Designing a Minibinder for a Tail Assembly Chaperone: Worked Problems

A phenylalanine sits at the heart of this site, ringed by leucine, valine and methionine, with a rim of glutamates close by. The target is a tail assembly chaperone from an unclassified member of the Caudoviricetes, the tailed bacteriophages; such chaperones help phages build their tails. The binder is a 64-residue minibinder. Everything here, structures and outcomes alike, is computed, and no experiment stands behind it.

Target sequence: MASRFKDFGSPAADKTVPLTFRLYGEDFHAVPSIQGKTLMGLVAESSAEDPGESAKMVLGFFDKVLLAESLVRFNELIDSKDKIVPAETLAEIVGWLVEEYSGRPEEQRED

Starting binder sequence: SDEDEDFRAFLAKLAIQLIKMLRKEKGDSERKKRTIKRLFDLAMRLAKRIGNEELISMAEEAMS

Backbone model:
Amino acid sequence: MASRFKDFGSPAADKTVPLTFRLYGEDFHAVPSIQGKTLMGLVAESSAEDPGESAKMVLGFFDKVLLAESLVRFNELIDSKDKIVPAETLAEIVGWLVEEYSGRPEEQRED
Amino acid sequence: SDEDEDFRAFLAKLAIQLIKMLRKEKGDSERKKRTIKRLFDLAMRLAKRIGNEELISMAEEAMS
């Protein structure tokens, strides 16, 4: 007798190593992979928001992907009046993270 | 999957918003120009991969 059941599998055995970037000599860590719930939330917010709210979208992305300690430190750094983080630097960091998260298993990042 | 396409669309939108932010800032350094070009190439690659004409148009508009 058939039953209505489906096993959606087990977690992948890999990817517990955070992504790491360095800014002004300090290391910052981001989640190795984005939880499906987080992804759905980011997508939902982007569909409802005015494209003109660029800073909110960028900062919200960091809120979702940086590990807790790194998020606190990163926010302190970008709010600093002593060490200015130019917009170009923030954009380059986001660009790198986008490339890492949009990557394909077959297409390794070679750069 | 639909979730992968939605995520790529979000990432493309994020890149487009960064282009808009950089272009609103005063100054036009070579670093800024290079960063904008890289973001545009990234947004276009993502938008074309999922076949999203609206995102392609948004990226082109951000550069105009």
């Amino acid at each position: 007798m058939a039953s209505r059941f489906k096993d959606f599998g087990s977690p992948a055995a890999d990817k517990t190593v955070p992504l790491t970037f360095r800014l002004y000599g300090e290391d910052f860590h981001a989640v190795p992979s984005i939880q499906g719930k987080t992804l759905m939330g980011l997508v939902a917010e982007s569909s409802a928001e005015d494209p003109g709210e660029s800073a909110k979208m960028v900062l919200g992305f960091f809120d979702k992907v940086l590990l807790a300690e790194s998020l606190v430190r990163f926010n302190e750094l970008i709010d600093s009046k002593d060490k200015i983080v130019p917009a170009e630097t923030l954009a380059e960091i986001v660009g790198w993270l986008v490339e890492e998260y949009s990557g394909r298993p077959e297409e390794q990042r070679e750069d | 999957s639909d979730e992968d396409e939605d995520f790529r669309a979000f990432l493309a939108k994020l890149a487009i918003q960064l282009i808009k932010m950089l272009r609103k800032e005063k100054g036009d350094s070579e670093r800024k120009k290079r960063t904008i070009k890289r973001l545009f190439d990234l947004a276009m690659r993502l938008a074309k991969r999922i076949g999203n004409e609206e995102l392609i148009s948004m990226a082109e508009e951000a550069m105009s």

The central phenylalanine is target Phe61. In the starting model, binder helix 1 covers it with Phe10 and Leu14, while Leu18 and Leu22 continue along the target helix that carries Ala91 and Val94. Binder helix 2 runs beside the acidic rim, where Arg31 forms a salt bridge with target Glu92. Each candidate below is compared with the baseline, the best design so far.

1. Problem: Leu22, on helix 1, packs against target Ala87, Glu88 and Ala91. The candidate carries one substitution, Leu22→Phe. Does a larger, aromatic side chain suit this spot?
Solution: Predicted affinity is much lower, and the baseline stays. Phe22 still meets Ala87 and Glu88 but loses Ala91, and nearby Arg31 and Lys32 each lose a contact. The ring is probably too bulky to settle here.

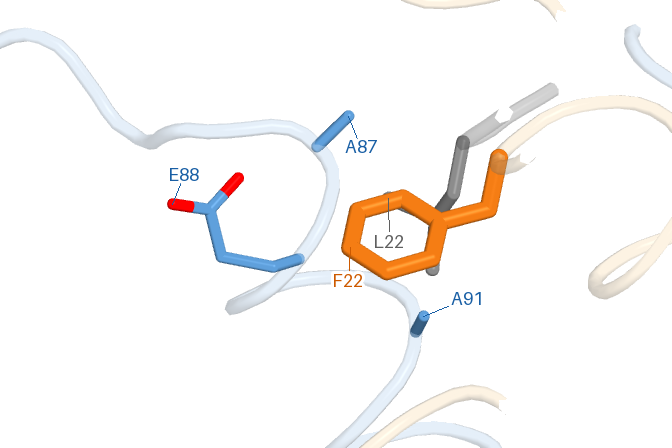
Binder Leu22→Phe beside target Ala87, Glu88 and Ala91, with the old side chain in gray, the new one in orange and the target's residues in blue. Dashes in these pictures mark polar contacts in a single prediction; the description keeps to bonds found in a majority of the models.

2. Problem: Leu14 lies in the middle of helix 1 against target Met57, Val58, Phe61 and Val94. Lys32 touches Glu88, and Ser29, in the loop, only grazes it. What follows from Leu14→Trp, Ser29→His and Lys32→Tyr together?
Solution: The trio is predicted to be very harmful, so the baseline is unchanged. The model finds no placement it can trust, which leaves no new contacts to read. Tryptophan's size in a crowded nonpolar spot is one possible cause, but the three substitutions cannot be separated.

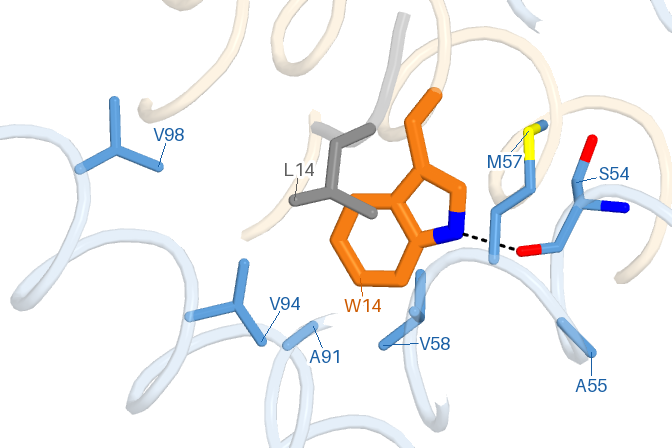
Binder Leu14→Trp near target Met57, Val58, Ala91 and Val94.

3. Problem: Phe10, on helix 1, reaches target Leu42, Ser46, Met57 and Phe61. Can a flexible, nonaromatic side chain do the same work in the candidate Phe10→Met?
Solution: No; predicted affinity falls a long way and Phe10 is kept. The binder shifts on the target, and Met10 now meets Leu39, Met40 and Val43 instead of Phe61. The likely reason is that methionine cannot replace the broad aromatic face that phenylalanine offers.

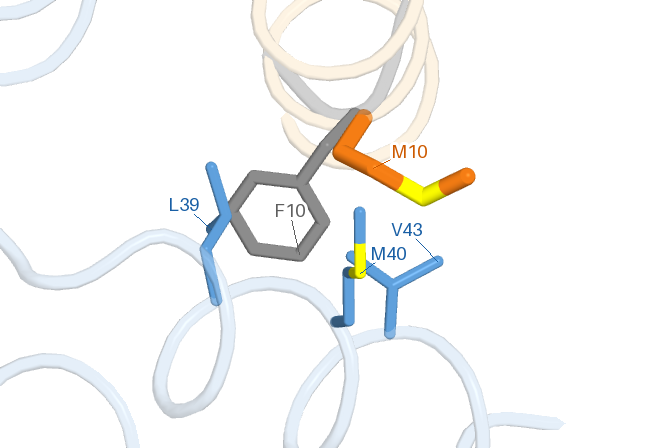
Binder Phe10→Met near target Leu39, Met40 and Val43, with the old binder laid onto the new pose.

4. Problem: On helix 2, Leu42 packs against target Val98 and Glu99, Leu46 lies at the edge near Val98 and Ser102, and Lys32 touches Glu88. The candidate combines Lys32→Asn, Leu42→Met and Leu46→Met. How does it compare?
Solution: Much lower predicted affinity, and none of the three is carried forward. Met42 trades Val98 for Gly95, Met46 stays peripheral, and Asn32 hardly reaches Glu88. Losing a positive charge beside a glutamate may contribute, though the blame cannot be divided.

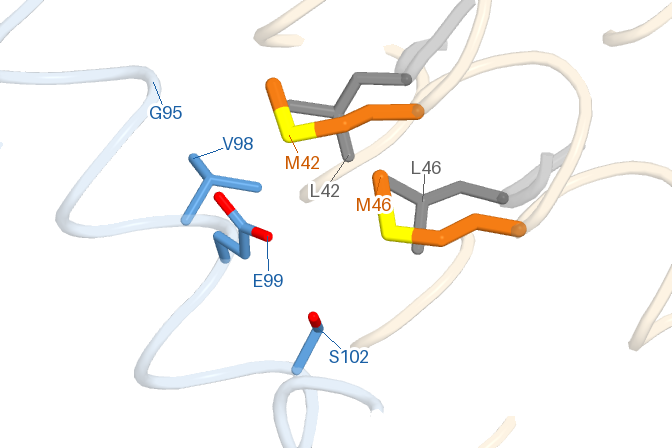
Binder Leu42→Met and Leu46→Met near target Gly95, Val98, Glu99 and Ser102.

5. Problem: Gln17, on helix 1, hydrogen-bonds to target Ser54 and also packs on Met57. The candidate joins Gln17→Arg to Leu22→Ile, against Ala87, Glu88 and Ala91, and Leu42→His, against Val98 and Glu99. Do the added polar groups pay off?
Solution: They do not: the set is predicted to be very harmful, and the baseline stands. Yet Arg17 hydrogen-bonds to the backbone of Ala48, His42 does so to the backbone of Gly95, and Ile22 keeps its neighbors. Lys32 loses Glu88, but the contacts do not really explain so large a drop.

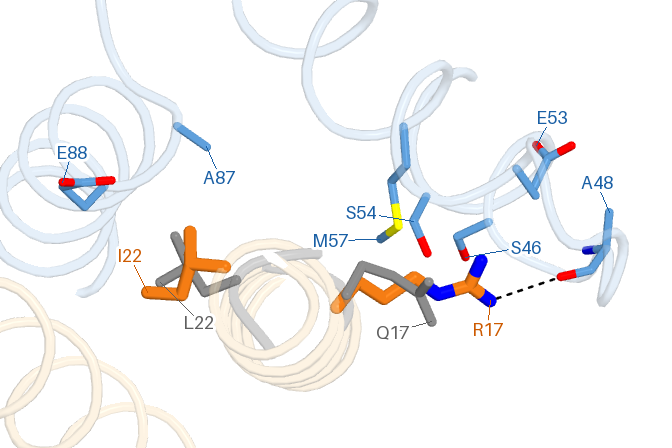
Binder Gln17→Arg and Leu22→Ile near target Ala48, Ser54, Met57, Ala87 and Glu88.

6. Problem: Arg31, on helix 2, packs on target Glu88 and Thr89, hydrogen-bonds to Thr89 and pairs its charge with Glu92. Arg45 sits near target Arg104, like charge facing like, and Leu46 is peripheral. What do Arg31→Glu, Arg45→Tyr and Leu46→Asp do together?
Solution: Predicted affinity is far lower; all three are dropped. Tyr45 gains Ser102 and Pro105, and Asp46 hydrogen-bonds to Ser102, but Glu31 barely meets Glu92. Putting a negative charge among glutamates is the likeliest fault, although the trio hides each share.

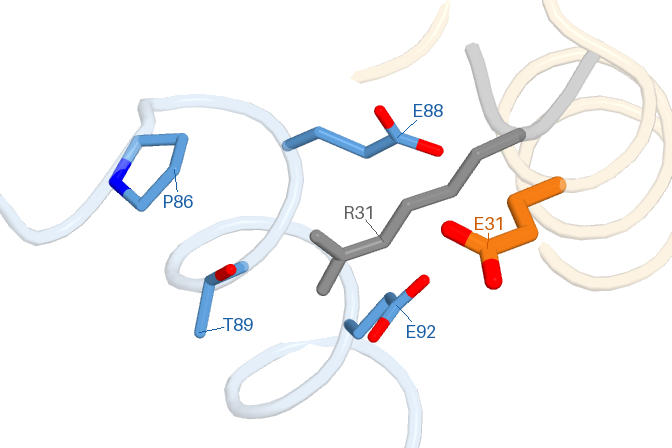
Binder Arg31→Glu near target Glu88, Thr89 and Glu92.

7. Problem: Arg31 is changed again, now to histidine, still starting from its salt bridge with target Glu92. Ser29→His near Glu88 and Leu42→Tyr against Val98 and Glu99 complete the candidate. Is this milder change at Arg31 tolerated in such company?
Solution: The combination is predicted to be very harmful, and the baseline holds. No dependable pose emerges, so the new contacts are unknown. Histidine is a weaker partner for glutamate than arginine, which may matter, but any of the three could be responsible.

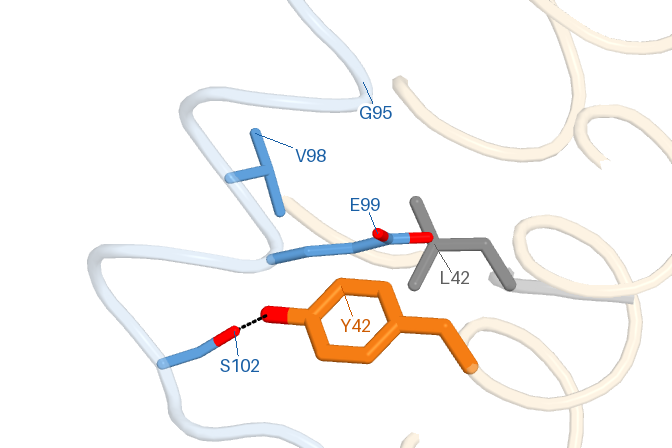
Binder Leu42→Tyr near target Gly95, Val98, Glu99 and Ser102.

8. Problem: Three nonpolar helix 1 residues change at once: Phe7→Leu, against target Ile34, Leu39 and Tyr101; Leu11→Phe, against Val98 and Ser102; and Leu14→Ile, against Met57, Val58, Phe61 and Val94. Does reshuffling the bulk matter?
Solution: It is predicted to be harmless, with affinity about level, and the baseline is retained. Leu7 keeps only Leu39, Phe11 spreads to Ile34, Phe61 and Tyr101, and Ile14 holds all its old contacts. Bulk lost at one position may be offset by bulk gained at another.

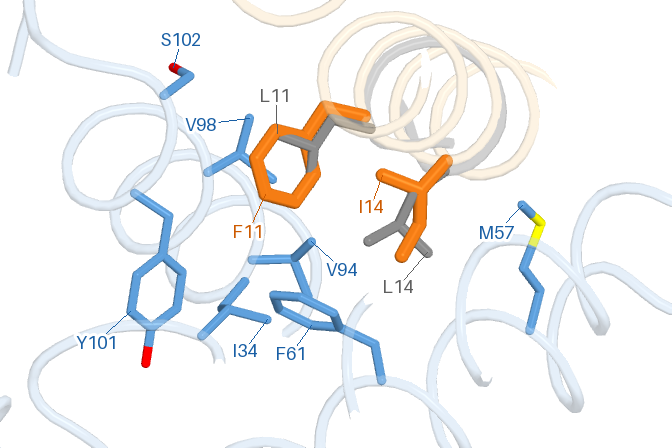
Binder Leu11→Phe and Leu14→Ile near target Ile34, Phe61, Val94, Val98 and Tyr101.

9. Problem: Leu18, on helix 1, fits against target Val58, Ala91 and Val94. Lys20 has no lasting target contact, and Leu42 packs on Val98 and Glu99. How does the candidate Leu18→Trp, Lys20→His, Leu42→Tyr fare?
Solution: Its predicted affinity is much lower, so nothing is carried forward. The model gives no reliable pose and hence no contacts to compare. Two large aromatic rings replacing leucines may overfill the interface, but that is only a guess.

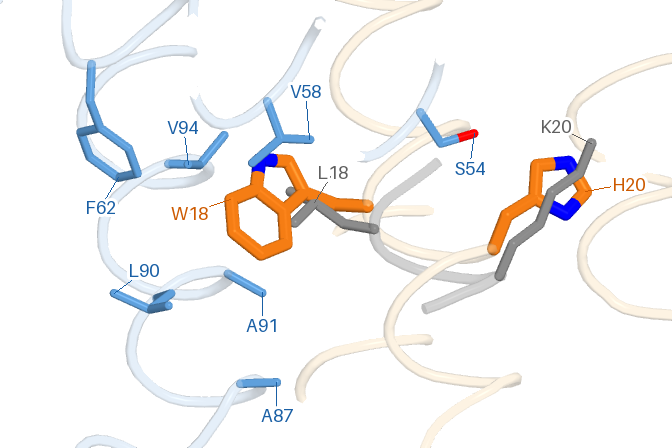
Binder Leu18→Trp and Lys20→His near target Ser54, Val58, Ala91 and Val94.

10. Problem: Thr35, on helix 2, hydrogen-bonds to target Glu92 and packs against it. The single substitution Thr35→Val keeps a similar size but removes the hydroxyl. Is the hydrogen bond worth keeping?
Solution: Apparently not: predicted affinity is higher, and Val35 joins the baseline. It still packs on Glu92, without the hydrogen bond. A nonpolar side chain may be cheaper to bury here, though the contacts alone do not show why.

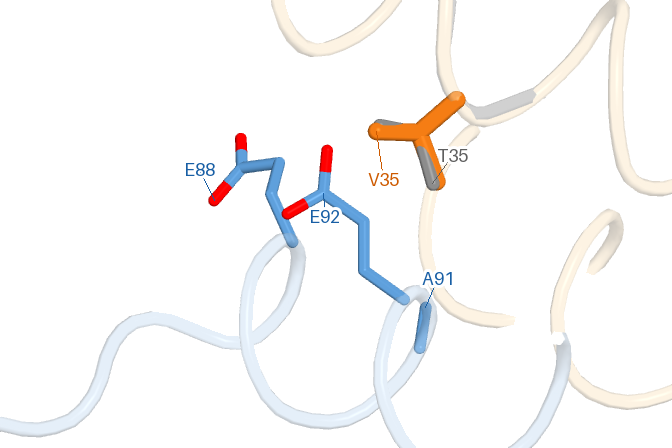
Binder Thr35→Val near target Glu88, Ala91 and Glu92.

11. Problem: Lys32, on helix 2, packs against target Glu88, its opposite in charge. Lys32→Ser, made alone, leaves a short, neutral side chain. Is the lysine needed?
Solution: The substitution is predicted to be harmless, leaving affinity about unchanged, and the baseline keeps Lys32. Ser32 only grazes Glu88, and a salt bridge between binder Arg45 and target Glu99 also disappears. The lysine's charge probably adds little at this exposed edge.

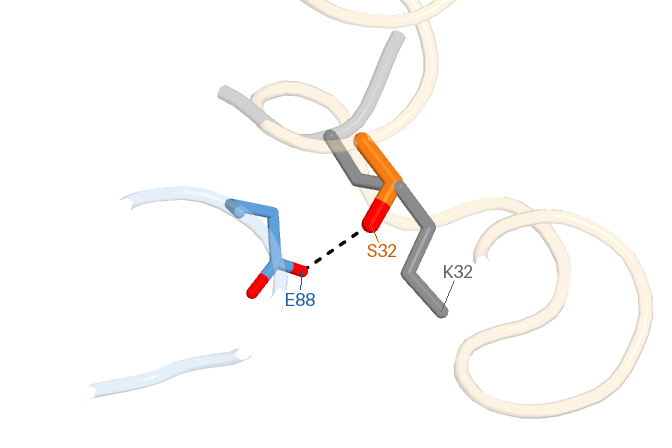
Binder Lys32→Ser near target Glu88.

12. Problem: Leu11 packs on target Val98 and Ser102, the newly adopted Val35 on Glu92, and Leu46 stays at the edge. What happens when Leu11→Asn, Val35→Ala and Leu46→Met are combined?
Solution: Predicted affinity drops sharply, and the baseline is untouched. With no trustworthy pose, the contacts offer no account. All three changes alter the nonpolar surface of the binder, which may weaken its grip, but no single one can be blamed.

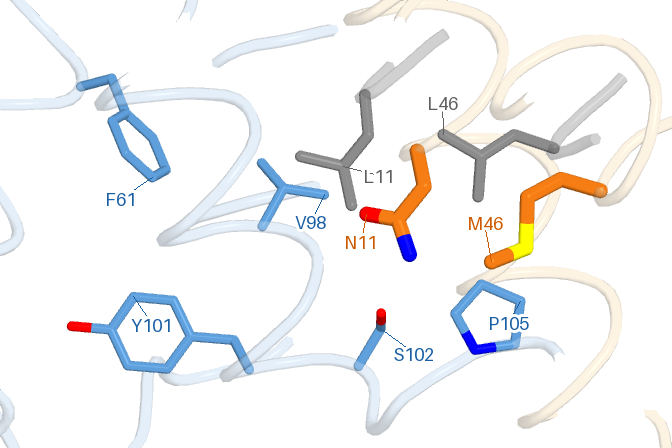
Binder Leu11→Asn and Leu46→Met near target Phe61, Val98, Tyr101 and Ser102.

13. Problem: Near the start of helix 1, Asp6 grazes target Val43, and Phe7 covers Ile34, Leu39 and Tyr101. Further along, Met21 meets Ser54 and Ala55. What comes of Asp6→Leu, Phe7→Arg and Met21→Ile?
Solution: This trio is predicted to be helpful, and all three enter the baseline. Leu6 packs on Leu39 and Val43, Arg7 hydrogen-bonds to the backbone of Tyr101 while keeping Leu39, and Ile21 retains Ser54. Swapping a charge for leucine beside nonpolar residues is a plausible gain, but the credit is shared.

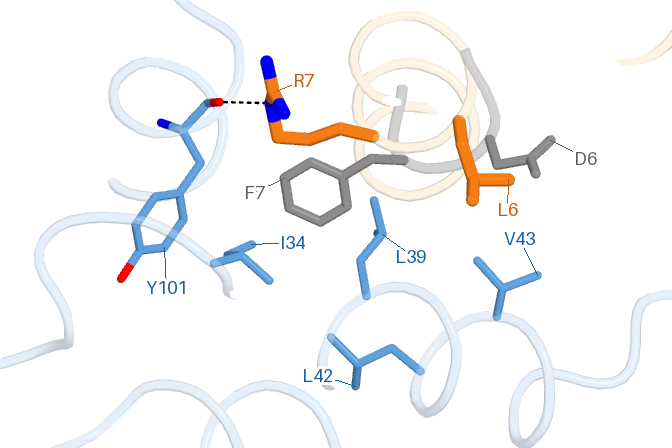
Binder Asp6→Leu and Phe7→Arg near target Ile34, Leu39, Val43 and Tyr101.

14. Problem: In the new baseline, Leu11 touches target Phe61, Val98, Tyr101 and Ser102. Leu11→Ile keeps the same atoms and nonpolar character, changing only the branching. Does shape alone matter?
Solution: The prediction says it does, and strongly: affinity is much lower and Leu11 remains. The model no longer settles on a dependable pose, so the contacts cannot say why. A poorer fit of the branched side chain is possible.

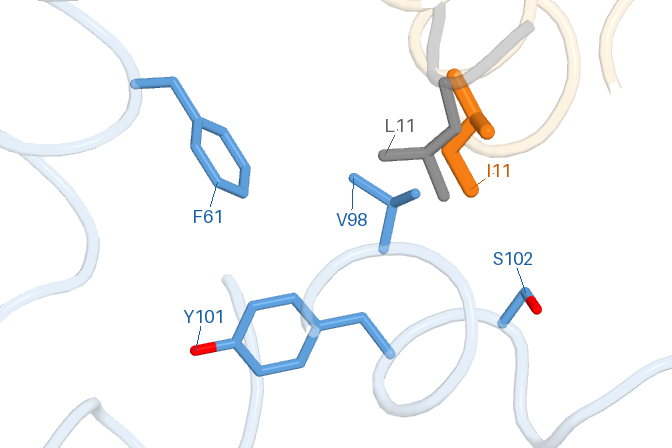
Binder Leu11→Ile near target Phe61, Val98, Tyr101 and Ser102.

15. Problem: Gln17 hydrogen-bonds to target Ser54, Lys20 barely reaches that same serine, and Lys32 packs on Glu88. The candidate makes all three smaller or less polar: Gln17→Ala, Lys20→Ile and Lys32→Ser. Is that a fair exchange?
Solution: Predicted affinity is higher, and the three substitutions become part of the baseline. Ala17 still packs on Ser54, Ser32 on Glu88, and Ile20 gains Ala48, Asp50 and Pro51. New nonpolar contact from Ile20 may be what helps, but the trio does not isolate it.

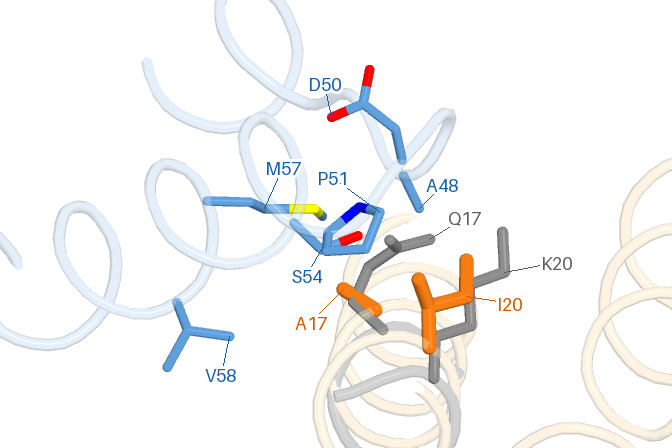
Binder Gln17→Ala and Lys20→Ile near target Ala48, Asp50, Pro51 and Ser54.

16. Problem: Arg7 packs on target Leu39 and hydrogen-bonds to the backbone of Tyr101. Arg7→Ile, tested alone, puts a nonpolar side chain back at this position. Which is preferred?
Solution: Arginine, since predicted affinity is lower with isoleucine; the baseline keeps Arg7. Ile7 packs on Ile34 and Leu39 but has no hydrogen bond to Tyr101. Losing that polar link is the likely cost.

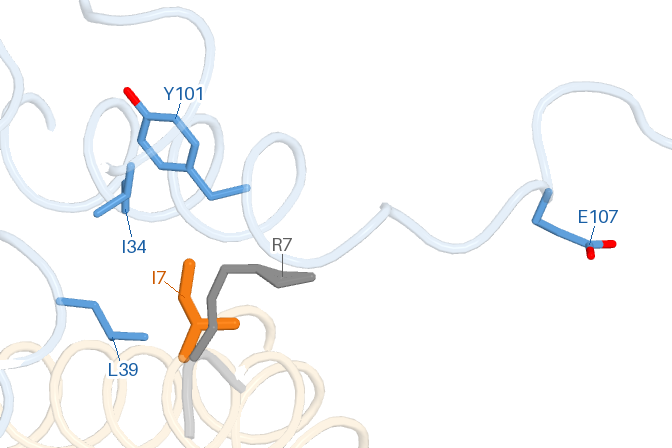
Binder Arg7→Ile near target Ile34, Leu39 and Tyr101.

17. Problem: Arg8 skims target Ser102, Leu11 packs on Val98, Tyr101 and Ser102, and binder Leu39, on helix 2, brushes Ala91 and Gly95. How does the candidate Arg8→Glu, Leu11→Asn, Leu39→Met compare?
Solution: About even; the set is predicted to be harmless, and the baseline does not change. Glu8 hydrogen-bonds to Ser102 and Met39 packs on Ala91, while Asn11 keeps only Val98. The gains may balance the contact lost at position 11.

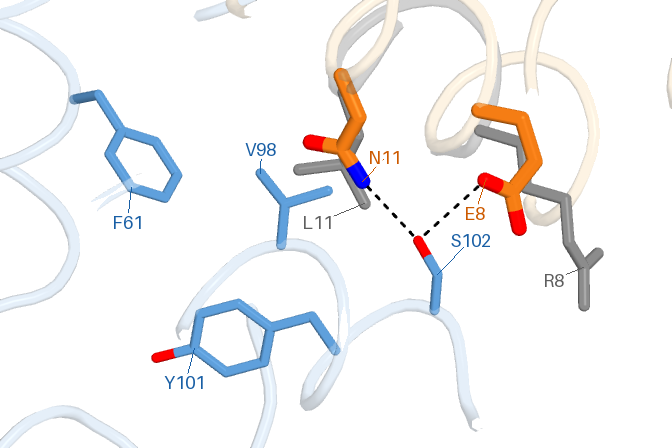
Binder Arg8→Glu and Leu11→Asn near target Phe61, Val98, Tyr101 and Ser102.

18. Problem: At the start of helix 1, Glu3 grazes target Ile34, Gly36 and Leu39, and Asp4 has no steady contact. Leu46, on helix 2, just reaches Val98 and Ser102. Do Glu3→Asp, Asp4→Lys and Leu46→Ala make a difference?
Solution: A large one, for the worse: predicted affinity is far lower, and the baseline stays. Asp3 barely meets Leu39, Lys4 touches nothing steadily, and Ala46 loses the target altogether. Smaller side chains reach less, but such slight contacts do not explain the size of the fall.

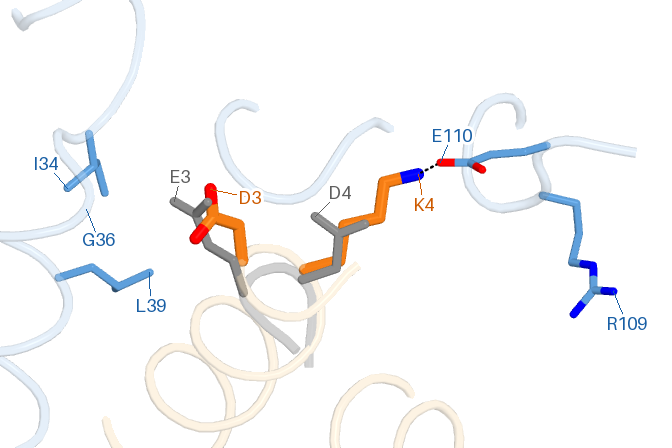
Binder Glu3→Asp and Asp4→Lys near target Ile34, Gly36 and Leu39.

19. Problem: Lys13, on helix 1, hydrogen-bonds to target Ser46 and packs on Met57. In Lys13→Ile, only the nonpolar part of that role can survive. Is it enough?
Solution: It is not; the substitution is predicted to be very harmful, and Lys13 stays. Ile13 still packs on Met57 but cannot hydrogen-bond to Ser46, and Phe10 loses its own contact with that serine. The missing polar link is the likeliest reason.

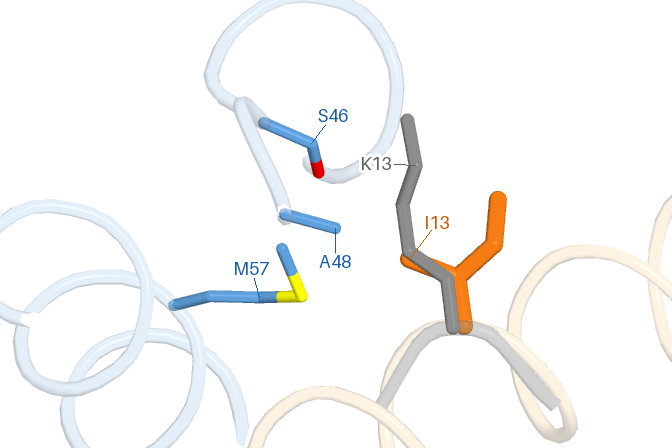
Binder Lys13→Ile near target Ser46, Ala48 and Met57.

The best design is therefore the baseline adopted in problem 15. It differs from the start by Asp6→Leu, Phe7→Arg, Gln17→Ala, Lys20→Ile, Met21→Ile, Lys32→Ser and Thr35→Val, and its predicted affinity is much higher.

Final binder sequence: SDEDELRRAFLAKLAIALIIILRKEKGDSERSKRVIKRLFDLAMRLAKRIGNEELISMAEEAMS

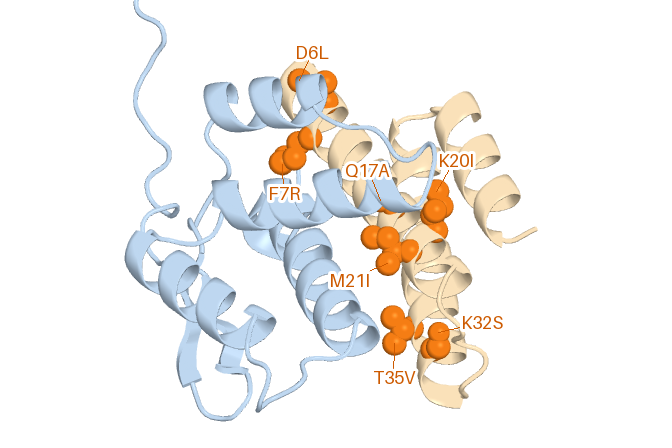
The whole final complex, with the target in pale blue, the binder in pale orange and the side chains that differ from the start as orange spheres.

What this target wants from a binder, so far as the predictions can say, is a nonpolar helix with a few well-placed polar groups. At position 10 they favor an aromatic side chain over target Phe61; methionine alone is costly. Leu14 and Leu18 fill the neighboring nonpolar groove. Isoleucine at 14 is tolerated in company, while tryptophan at either position appears only in failing sets. Leu22 is best left alone, since phenylalanine is harmful by itself.

Polar groups pay where they have a partner. Lys13 should keep its hydrogen bond to target Ser46, and Arg7, bonded to the backbone of Tyr101, is preferred to isoleucine. Arg31 suits the acidic rim at Glu88 and Glu92; glutamate and histidine there occur only in harmful sets. Polarity is not always rewarded, however: valine beats threonine at position 35, and serine can replace Lys32 at no predicted cost.

Leucine at 6, alanine at 17 and isoleucine at 20 and 21 are favored as parts of winning groups, so their separate worth is unknown. Position 11 resists a simple rule: isoleucine alone is harmful, yet asparagine is harmless in one set and part of a failure in another. Leu42 and Leu46 are safest unchanged, because every set that alters them does badly, though neither is tested alone. Above all, the predictions advise against oversized rings in the leucine positions and negative charge facing the glutamate rim.